The binder covered a mixed surface on its target, a nucleotidyltransferase from Bacillales: a largely hydrophobic helix face, neighboring strands bearing aspartates, and a basic loop.

Target sequence: MLLDEIEKDKDNILDIFDRYGASNVRIMGSVSKREETELSDIDFVVTLYKLPDGKSDLVRYMGLLKDLESYFKRNIDLADEEQICTMYRKALSEAYHLER

Starting nanobody sequence: QVQLVESGGGLVQAGGSLRLSCAVSGRTDSTIGPGWFRQAPGKEREFVATIFGRFGLTLYADSVKGRFTISRDTAKNMVFLQMNSLKIEDTALYYCAVVSRRIDDDDDDYEYKYYWGQGTQVTVSS

Here is the predicted structure of the unmutated complex.
């Protein structure tokens, strides 16, 4: 299942997030429940922090998205923990934490 | 193929408000978050605001934070930009945009293509 593959390579995956100012990486949705298909998106929830690199937030977000989608060959959906709607709070409490 | 139609532009005095709308149609299930960009005469097109994914992650250019609010109605495939406290420097042609993932490509590589509307003019006068 995809979670096992993610855990095997988690240092490289977490390095992608770190490059773009995203930490506290969690996985929600079908992947977190081990119910994904080949067509399932990967749903990540992160904490965003500013980087002192002068890049705009759009450039950072699109770079993160592109690197993740290139790595996984799947559509990626990203959520910001600070902005996430209350309807997702139960799902977030059950999220899979991806830690070093 | 994706089509975008902007509306709601106009002439407004500094300090005023406008609300832009964008109707998005076509193959939207492969698109990455609608957003707004703008281009003033003689300047490069610049990012204004976007709202991404089903979780609604929003990003704003620093120059508009606190004054502009992006929102959407996903059932109607509409995106909106509420512009308050308008300044003369907000004068520009405002474009709605989406990014489409890989359309008509057989090799499984991810490519992103921007689709743009024709724009709606916002003019802020003193």
């Amino acid at each position: 299942m995809l979670l096992d593959e993610i855990e095997k390579d988690k240092d490289n995956i977490l390095d992608i997030f770190d490059r773009y100012g995203a930490s506290n990486v969690r996985i929600m949705g079908s992947v977190s429940k081990r119910e994904e298909t080949e067509l399932s998106d990967i749903d990540f929830v992160v904490t965003l922090y500013k980087l002192p690199d002068g890049k705009s937030d759009l450039v950072r977000y699109m770079g993160l998205l592109k690197d993740l989608e290139s790595y996984f060959k799947r559509n990626i959906d990203l959520a910001d923990e600070e902005q996430i709607c209350t309807m997702y709070r139960k799902a977030l409490s059950e999220a899979y934490h991806l830690e070093r | 193929q994706v089509q975008l139609v902007e509306s709601g532009g106009g002439l407004v005095q500094a300090g005023g408000s406008l609300r832009l709308s964008c109707a998005v149609s076509g193959r939207t299930d492969s698109t990455i978050g609608p957003g707004w960009f703008r281009q003033a005469p003689g300047k490069e097109r610049e990012f204004v605001a976007t709202i991404f994914g089903r979780f609604g992650l929003t990003l704003y250019a620093d120059s508009v934070k606190g004054r502009f609010t992006i929102s959407r109605d996903t059932a109607k495939n509409m995106v909106f930009l509420q512009m308050n406290s308008l300044k003369i420097e907000d004068t520009a042609l405002y474009y709605c945009a989406v990014v489409s993932r890989r359309i008509d490509d057989d090799d499984d590589d991810y490519e992103y293509k921007y689709y743009w509307g024709q724009g709606t003019q916002v003019t802020v006068s003193s």

Residues are numbered sequentially along each chain, not by an antibody scheme. All structures and binding effects were computed, not measured. Each round made swaps in the reference, the best nanobody up to that point.

## Round 1: Tyr110Lys

Tyr110, in the binder's CDR3, packed against target Glu69, Lys73 and Arg74 and hydrogen-bonded to Asn75. The variant was predicted to bind less strongly than the reference. Lysine only grazed target Lys66, and abandoning the old patch probably cost more than a new salt bridge from binder Glu111 to Lys66 returned.

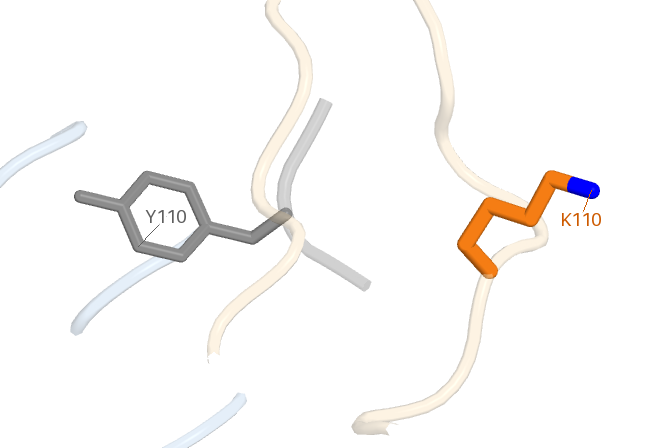
Tyr110Lys, with the old binder overlaid on the new pose, old side chain gray and new orange; target residues, blue in close-ups, are too distant to appear. Here and below, any dashes link polar atoms that lie close in one sampled model; only those that persist from model to model count as bonds in the text.

## Round 2: Phe55Tyr, Asp108Leu, Tyr110Phe

CDR2's Phe55 lay against target Met28, Asp43, Asp77, Ala79 and Tyr88. In CDR3, Asp108 brushed target Lys73 and Tyr110 held its original patch. Binding was expected to stay about level. Tyr55 kept the packing and hydrogen-bonded to target Asp43, Leu108 had no steady partner, and Phe110 retained only target Glu69. Gains and losses may have cancelled.

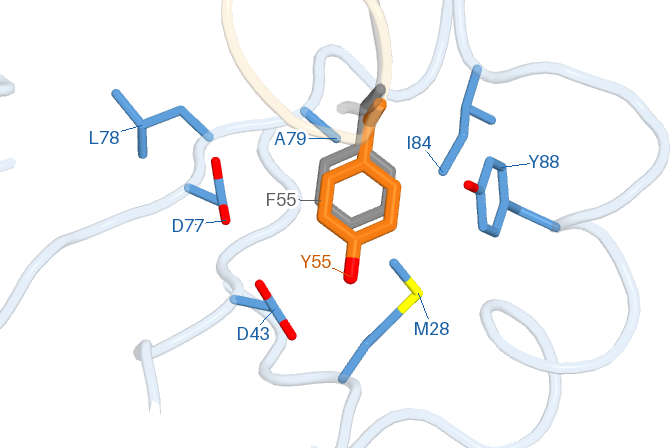
Phe55Tyr beside target Met28, Asp43, Asp77, Ala79 and Tyr88.

## Round 3: Thr50Val

Thr50, in CDR2, barely reached target Leu58. With this swap, the modelled binder held the target much as before. The similarly sized valine remained just as peripheral, which probably explained the indifference.

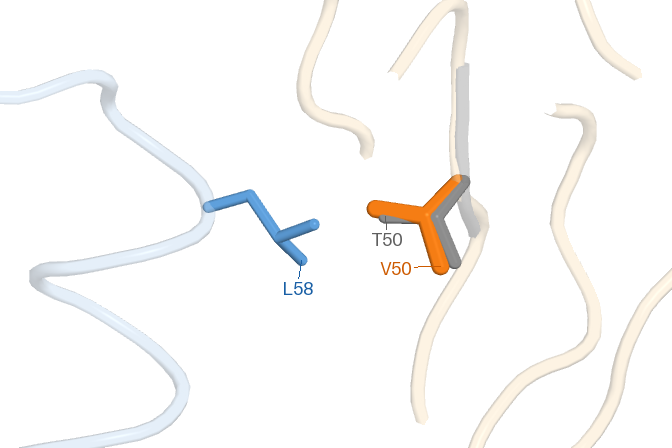
Thr50Val near target Leu58.

## Round 4: Gly56Leu, Arg101Gly, Tyr112Val

CDR2's Gly56 skimmed target Gln83. In CDR3, Arg101 formed a salt bridge with target Glu69, while Tyr112 hydrogen-bonded to that glutamate and packed against Met62 and Lys66. The variant showed far poorer predicted binding, and no reliable complex emerged. Removing two partners of Glu69 was a plausible cause, though the swaps could not be separated.

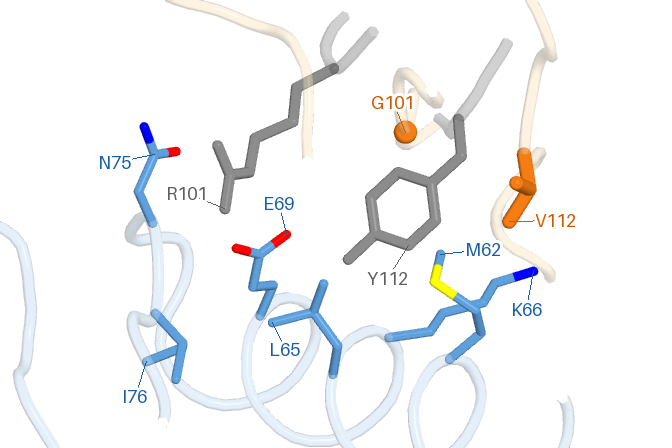
Tyr112Val and Arg101Gly, overlaid on the earlier pose, near target Met62, Lys66, Glu69 and Asn75.

## Round 5: Phe55Val, Gly56Ser, Tyr110Glu

Phe55 occupied its site between target Met28 and Tyr88, Gly56 bordered target Gln83, and Tyr110 rested against target Glu69. In the model, this mutant looked like a large step backward. Its placement was uncertain, but valine may have underfilled the aromatic site, and glutamate may have repelled Glu69.

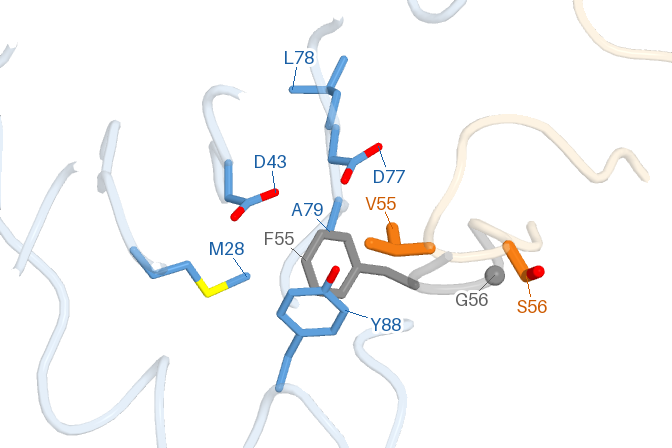
Phe55Val and Gly56Ser near target Met28, Asp77, Ala79 and Tyr88.

## Round 6: Thr31Ile, Thr58Arg, Tyr110Arg

CDR1's Thr31 had no steady contact, CDR2's Thr58 hydrogen-bonded to target Gln83, and Tyr110 spanned target Glu69 and the basic loop. The swaps appeared to boost computed binding, and all three entered the reference.

Ile31 stayed off the target, and Arg58 kept only the backbone bond to Gln83. Arg110 formed a salt bridge with target Glu69 and hydrogen bonds to Ser70, Arg74 and Asn75, although binder Asp109 lost its bridge to target Lys73. Arginine's guanidinium can share more hydrogen bonds than lysine's amine, making Arg110 a likely but unisolated contributor.

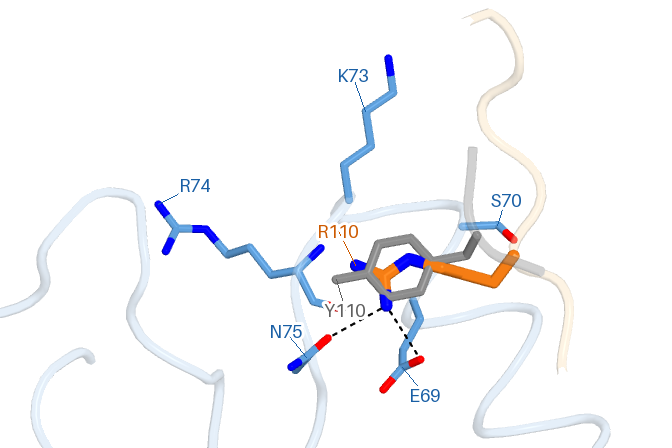
Tyr110Arg among target Glu69, Ser70, Lys73, Arg74 and Asn75.

## Round 7: Arg54His, Asp109Ser, Tyr112Asp

CDR2's Arg54 paired with target Asp43 and bonded through its backbone to Asp77. Asp109 grazed target Ser70, and Tyr112 lay along the helix from target Met62 to Glu69. The variant was predicted to bind far less strongly, and it found no dependable pose. Losing a positive charge near target Asp43 and adding a negative one near Glu69 could both have hurt.

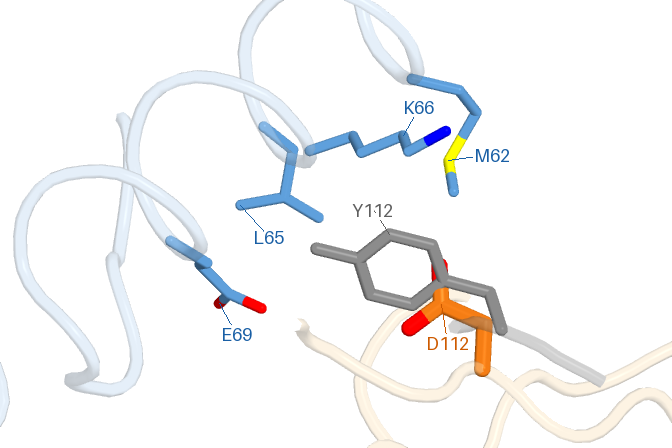
Tyr112Asp, overlaid on the earlier pose, beside target Met62, Leu65, Lys66 and Glu69.

## Round 8: Gly53Tyr

Gly53, in CDR2, lightly touched target Asp77. Binding was expected to fall sharply. Tyrosine found no steady partner, and binder Arg54 lost its backbone bond to Asp77, while Phe52 and Leu57 slipped off target Leu58 and Leu78, respectively. The loop probably needed glycine's small size or flexibility.

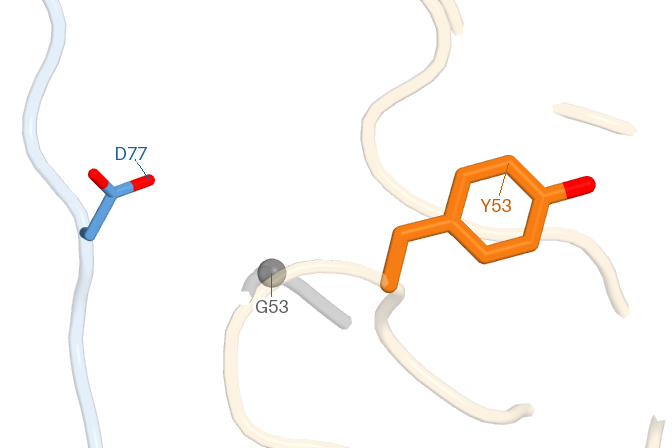
Gly53Tyr near target Asp77.

## Round 9: Ser30Asn

Ser30, in CDR1, made no lasting contact with the target. With this swap, the binder was modelled to hold on more tightly, and Asn30 joined the reference. It too lacked a steady partner, and binder Phe52 ceased packing against target Met62, so the contacts did not explain the gain.

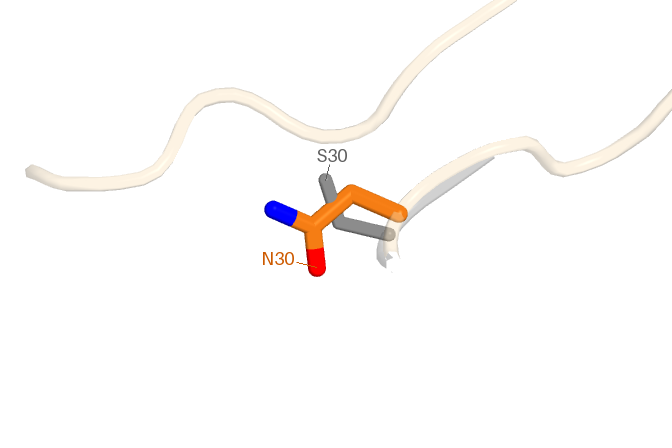
Ser30Asn, with no target residue close enough to draw.

## Round 10: Tyr114Phe

Tyr114, in CDR3, lay at the fringe of target Leu58 and Met62. The variant showed poorer predicted binding. Phenylalanine made no steady contact, and binder Asp108 lost a salt bridge that it held with target Lys73 in the reference. The hydroxyl may have helped position CDR3.

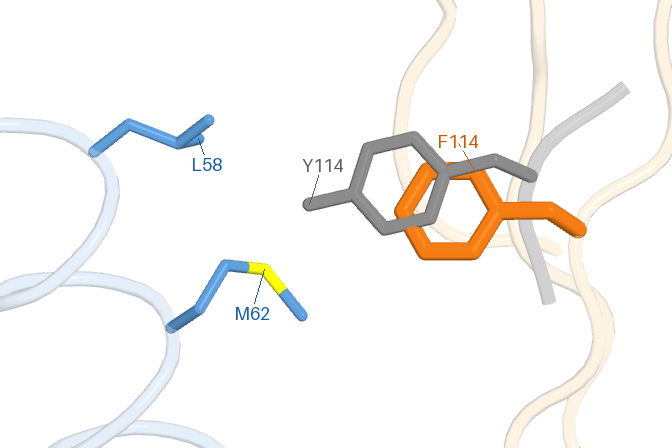
Tyr114Phe near target Leu58 and Met62.

## Round 11: Phe52Asn

Phe52, in CDR2, packed against target Leu58 and Tyr61. Computationally, the mutant looked like a major setback, with no trustworthy pose. A small polar amide was probably a poor substitute for a ring on this hydrophobic face.

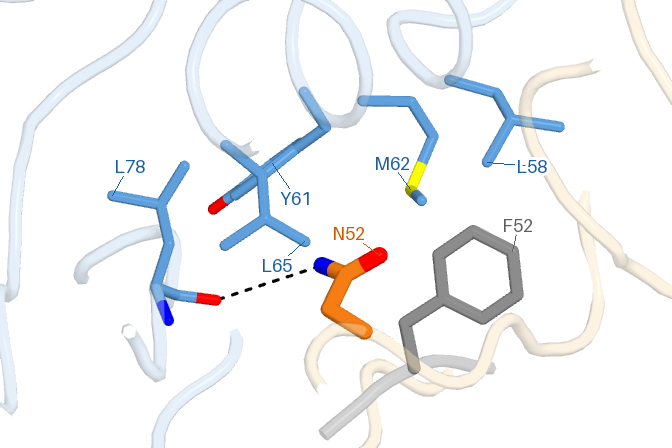
Phe52Asn near target Leu58, Tyr61, Met62 and Leu65.

## Round 12: Phe55Leu, Arg58Lys, Asp108Asn

Phe55 sat in its site beside the target's strands, Arg58 made a backbone bond to target Gln83, and Asp108 paired with target Lys73. The swaps appeared to compromise predicted binding severely. Leu55 lost its packing against target Met28, Asp43 and Asp77, while Lys58 kept the backbone bond. Asn108 still touched Lys73 without a charge, and binder Arg110 lost its bridge to target Glu69. The damage may have arisen in both loops.

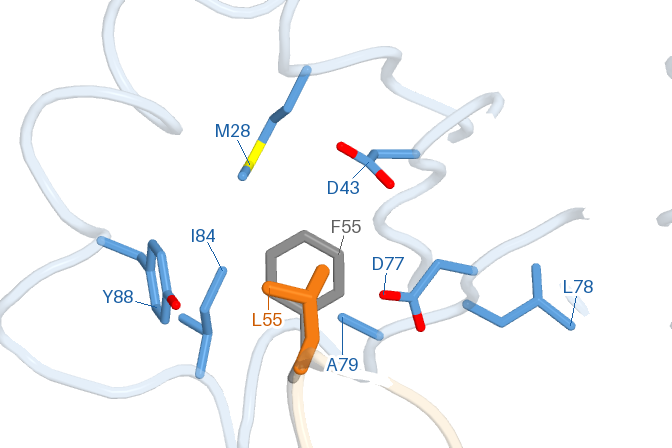
Phe55Leu amid target Met28, Asp43, Asp77, Ala79 and Tyr88.

## Round 13: Arg54Lys

Arg54 formed a salt bridge with target Asp43 and a backbone bond with Asp77. The variant was predicted to bind about as strongly as the reference, which was retained. Lysine preserved both interactions, suggesting that a long, positive side chain sufficed.

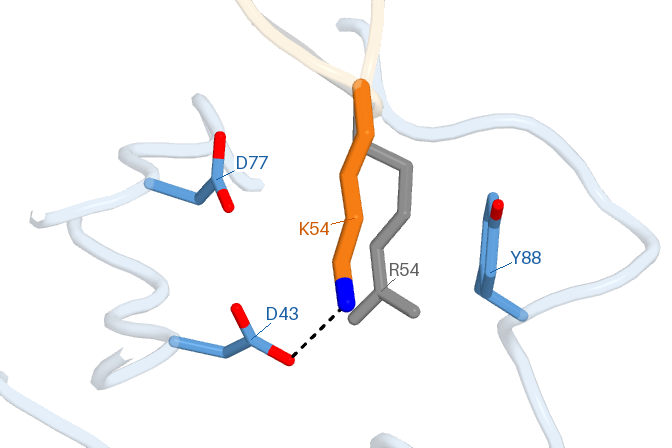
Arg54Lys beside target Asp43, Asp77 and Tyr88.

## Round 14: Thr50Met, Phe55His, Arg101Lys

Thr50 brushed target Leu58, and Phe55 reached from target Met28 to Tyr88. Arg101 paired with target Glu69 and hydrogen-bonded to Asn75 and the Ile76 backbone. Binding was expected to drop steeply. Met50 stayed marginal, His55 packed only against target Ala79 and Tyr88, and Lys101 kept the salt bridge without the hydrogen bonds. Either the smaller ring or the missing guanidinium could have been responsible.

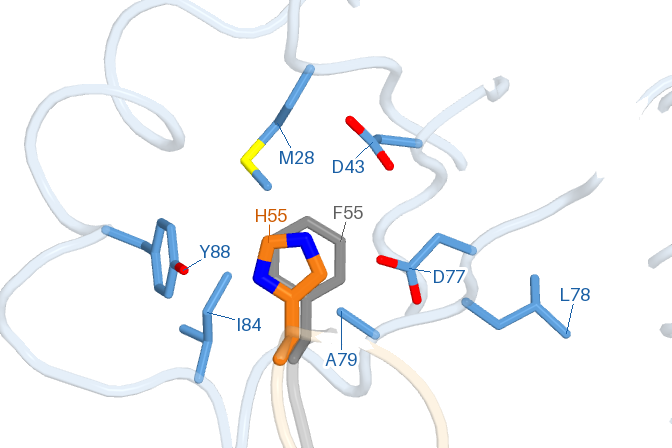
Phe55His amid target Met28, Asp43, Asp77, Ala79 and Tyr88.

## Round 15: Asp108Leu

Asp108 held target Lys73 through a salt bridge and a backbone hydrogen bond. With this swap, the modelled binder gripped less tightly. Leucine lost both interactions. The same swap had been tolerated alongside others in round 2, perhaps because Asp108 was then scarcely engaged.

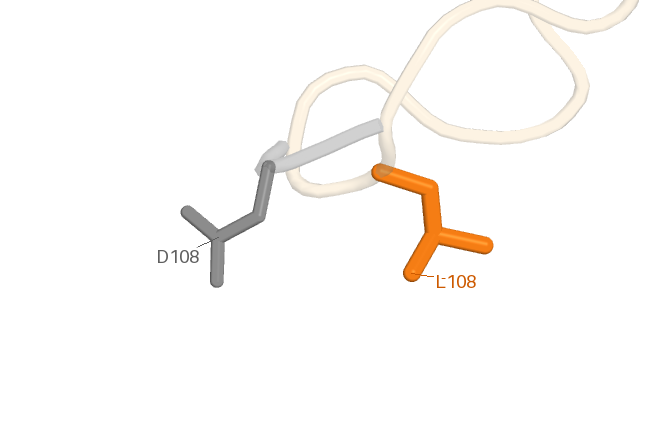
Asp108Leu, with the old binder overlaid on the new pose and no target residue close enough to draw.

## Round 16: Phe52Asn, Arg54Lys, Leu57Thr

In CDR2, Phe52 touched target Leu58 and Tyr61, Arg54 paired with target Asp43, and Leu57 packed against target Tyr61, Leu78, Ala79 and Asp80. The variant showed poorer predicted binding, though the loss was milder than with Phe52Asn alone. Asn52 hydrogen-bonded to Tyr61, Lys54 kept the salt bridge, and Thr57 bonded to the backbone of Leu78 and Asp80. These polar contacts may have partly offset the lost packing.

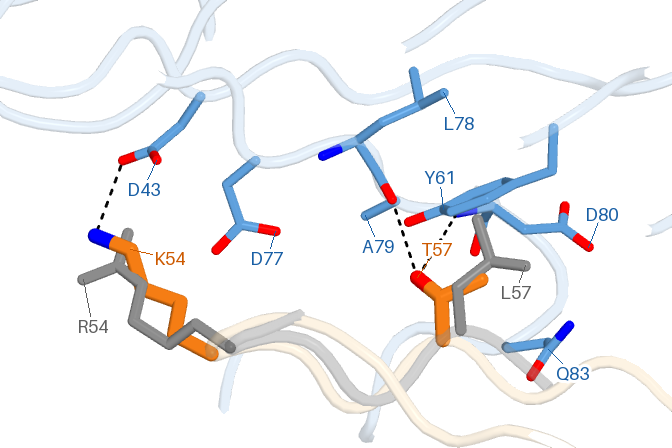
Leu57Thr and Arg54Lys near target Asp43, Tyr61, Asp77, Leu78 and Asp80.

## Round 17: Arg58Tyr, Arg101Met, Asp109His

Arg58 bonded to target Gln83, Arg101 linked target Glu69, Asn75 and Ile76, and Asp109 skirted target Ser70. The mutant looked far weaker in the prediction and could not be placed with confidence. Methionine's inability to supply arginine's charge and hydrogen bonds was one plausible cause.

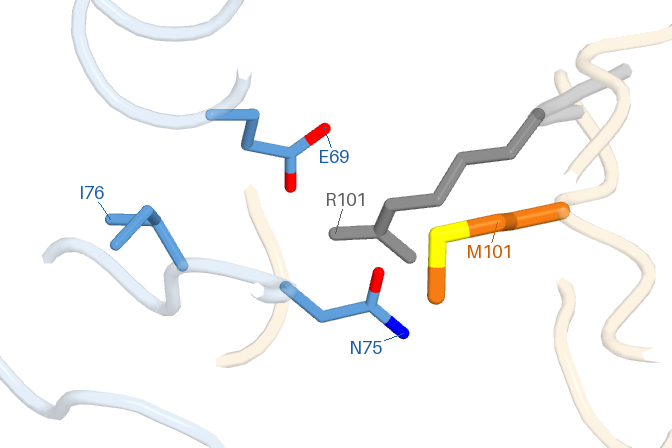
Arg101Met, overlaid on the earlier pose, near target Glu69, Asn75 and Ile76.

## Round 18: Asp107Thr

Asp107, in CDR3, had no steady target contact. The swap appeared to weaken computed binding. Threonine grazed target Lys73, but binder Asp108 lost its bridge to that lysine, and Arg101 lost its hydrogen bonds to target Asn75 and Ile76. Asp107 may have supported the loop's shape indirectly.

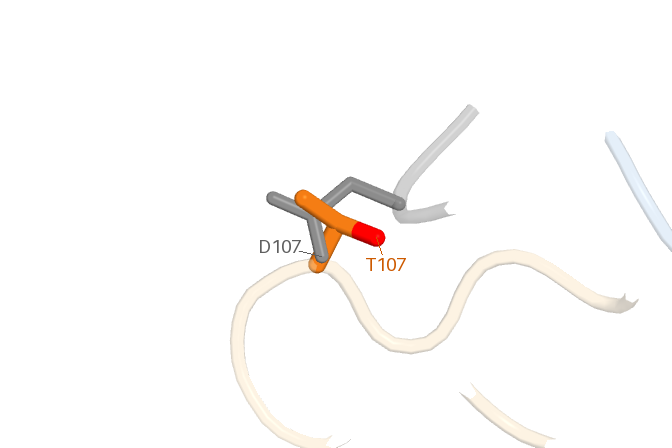
Asp107Thr, with no target residue close enough to draw.

## What the predictions favored

The best design carried Ser30Asn, Thr31Ile, Thr58Arg and Tyr110Arg. It was predicted to bind far better than the starting nanobody, with a confidently modelled interface.

Final sequence: QVQLVESGGGLVQAGGSLRLSCAVSGRTDNIIGPGWFRQAPGKEREFVATIFGRFGLRLYADSVKGRFTISRDTAKNMVFLQMNSLKIEDTALYYCAVVSRRIDDDDDDREYKYYWGQGTQVTVSS

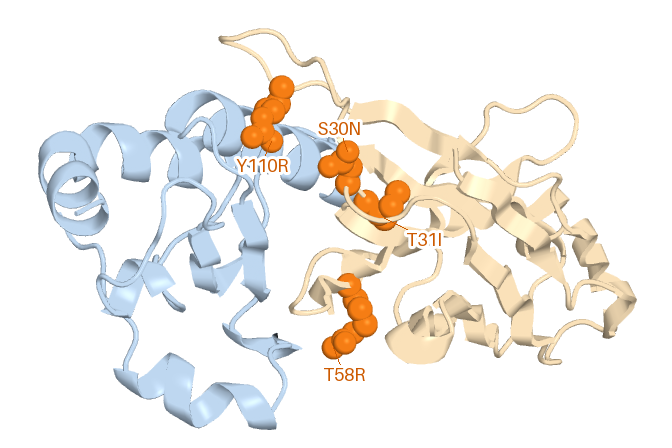
The final complex, with the target pale blue, the binder pale orange and side chains that differ from the start as orange spheres.

The predictions favored hydrophobic cover for target Leu58, Tyr61, Met62 and Leu65, supplied by binder Ile32, Phe52, Leu57, Leu59 and Tyr112 and by framework Phe37 and Phe47. Beside the strands, they favored phenylalanine or possibly tyrosine at binder position 55, arginine or lysine at 54 for target Asp43, and glycine at 53. Target Glu69 and Asn75 were best served by arginines at binder positions 101 and 110, and target Lys73 by Asp108.

Single swaps argued against bulk at binder position 53, asparagine at 52, lysine at 110, and changes to Asp107 or Tyr114 despite their sparse contacts. Combined swaps argued, less conclusively, against smaller side chains at 55, replacing Arg101, and placing acids near target Glu69.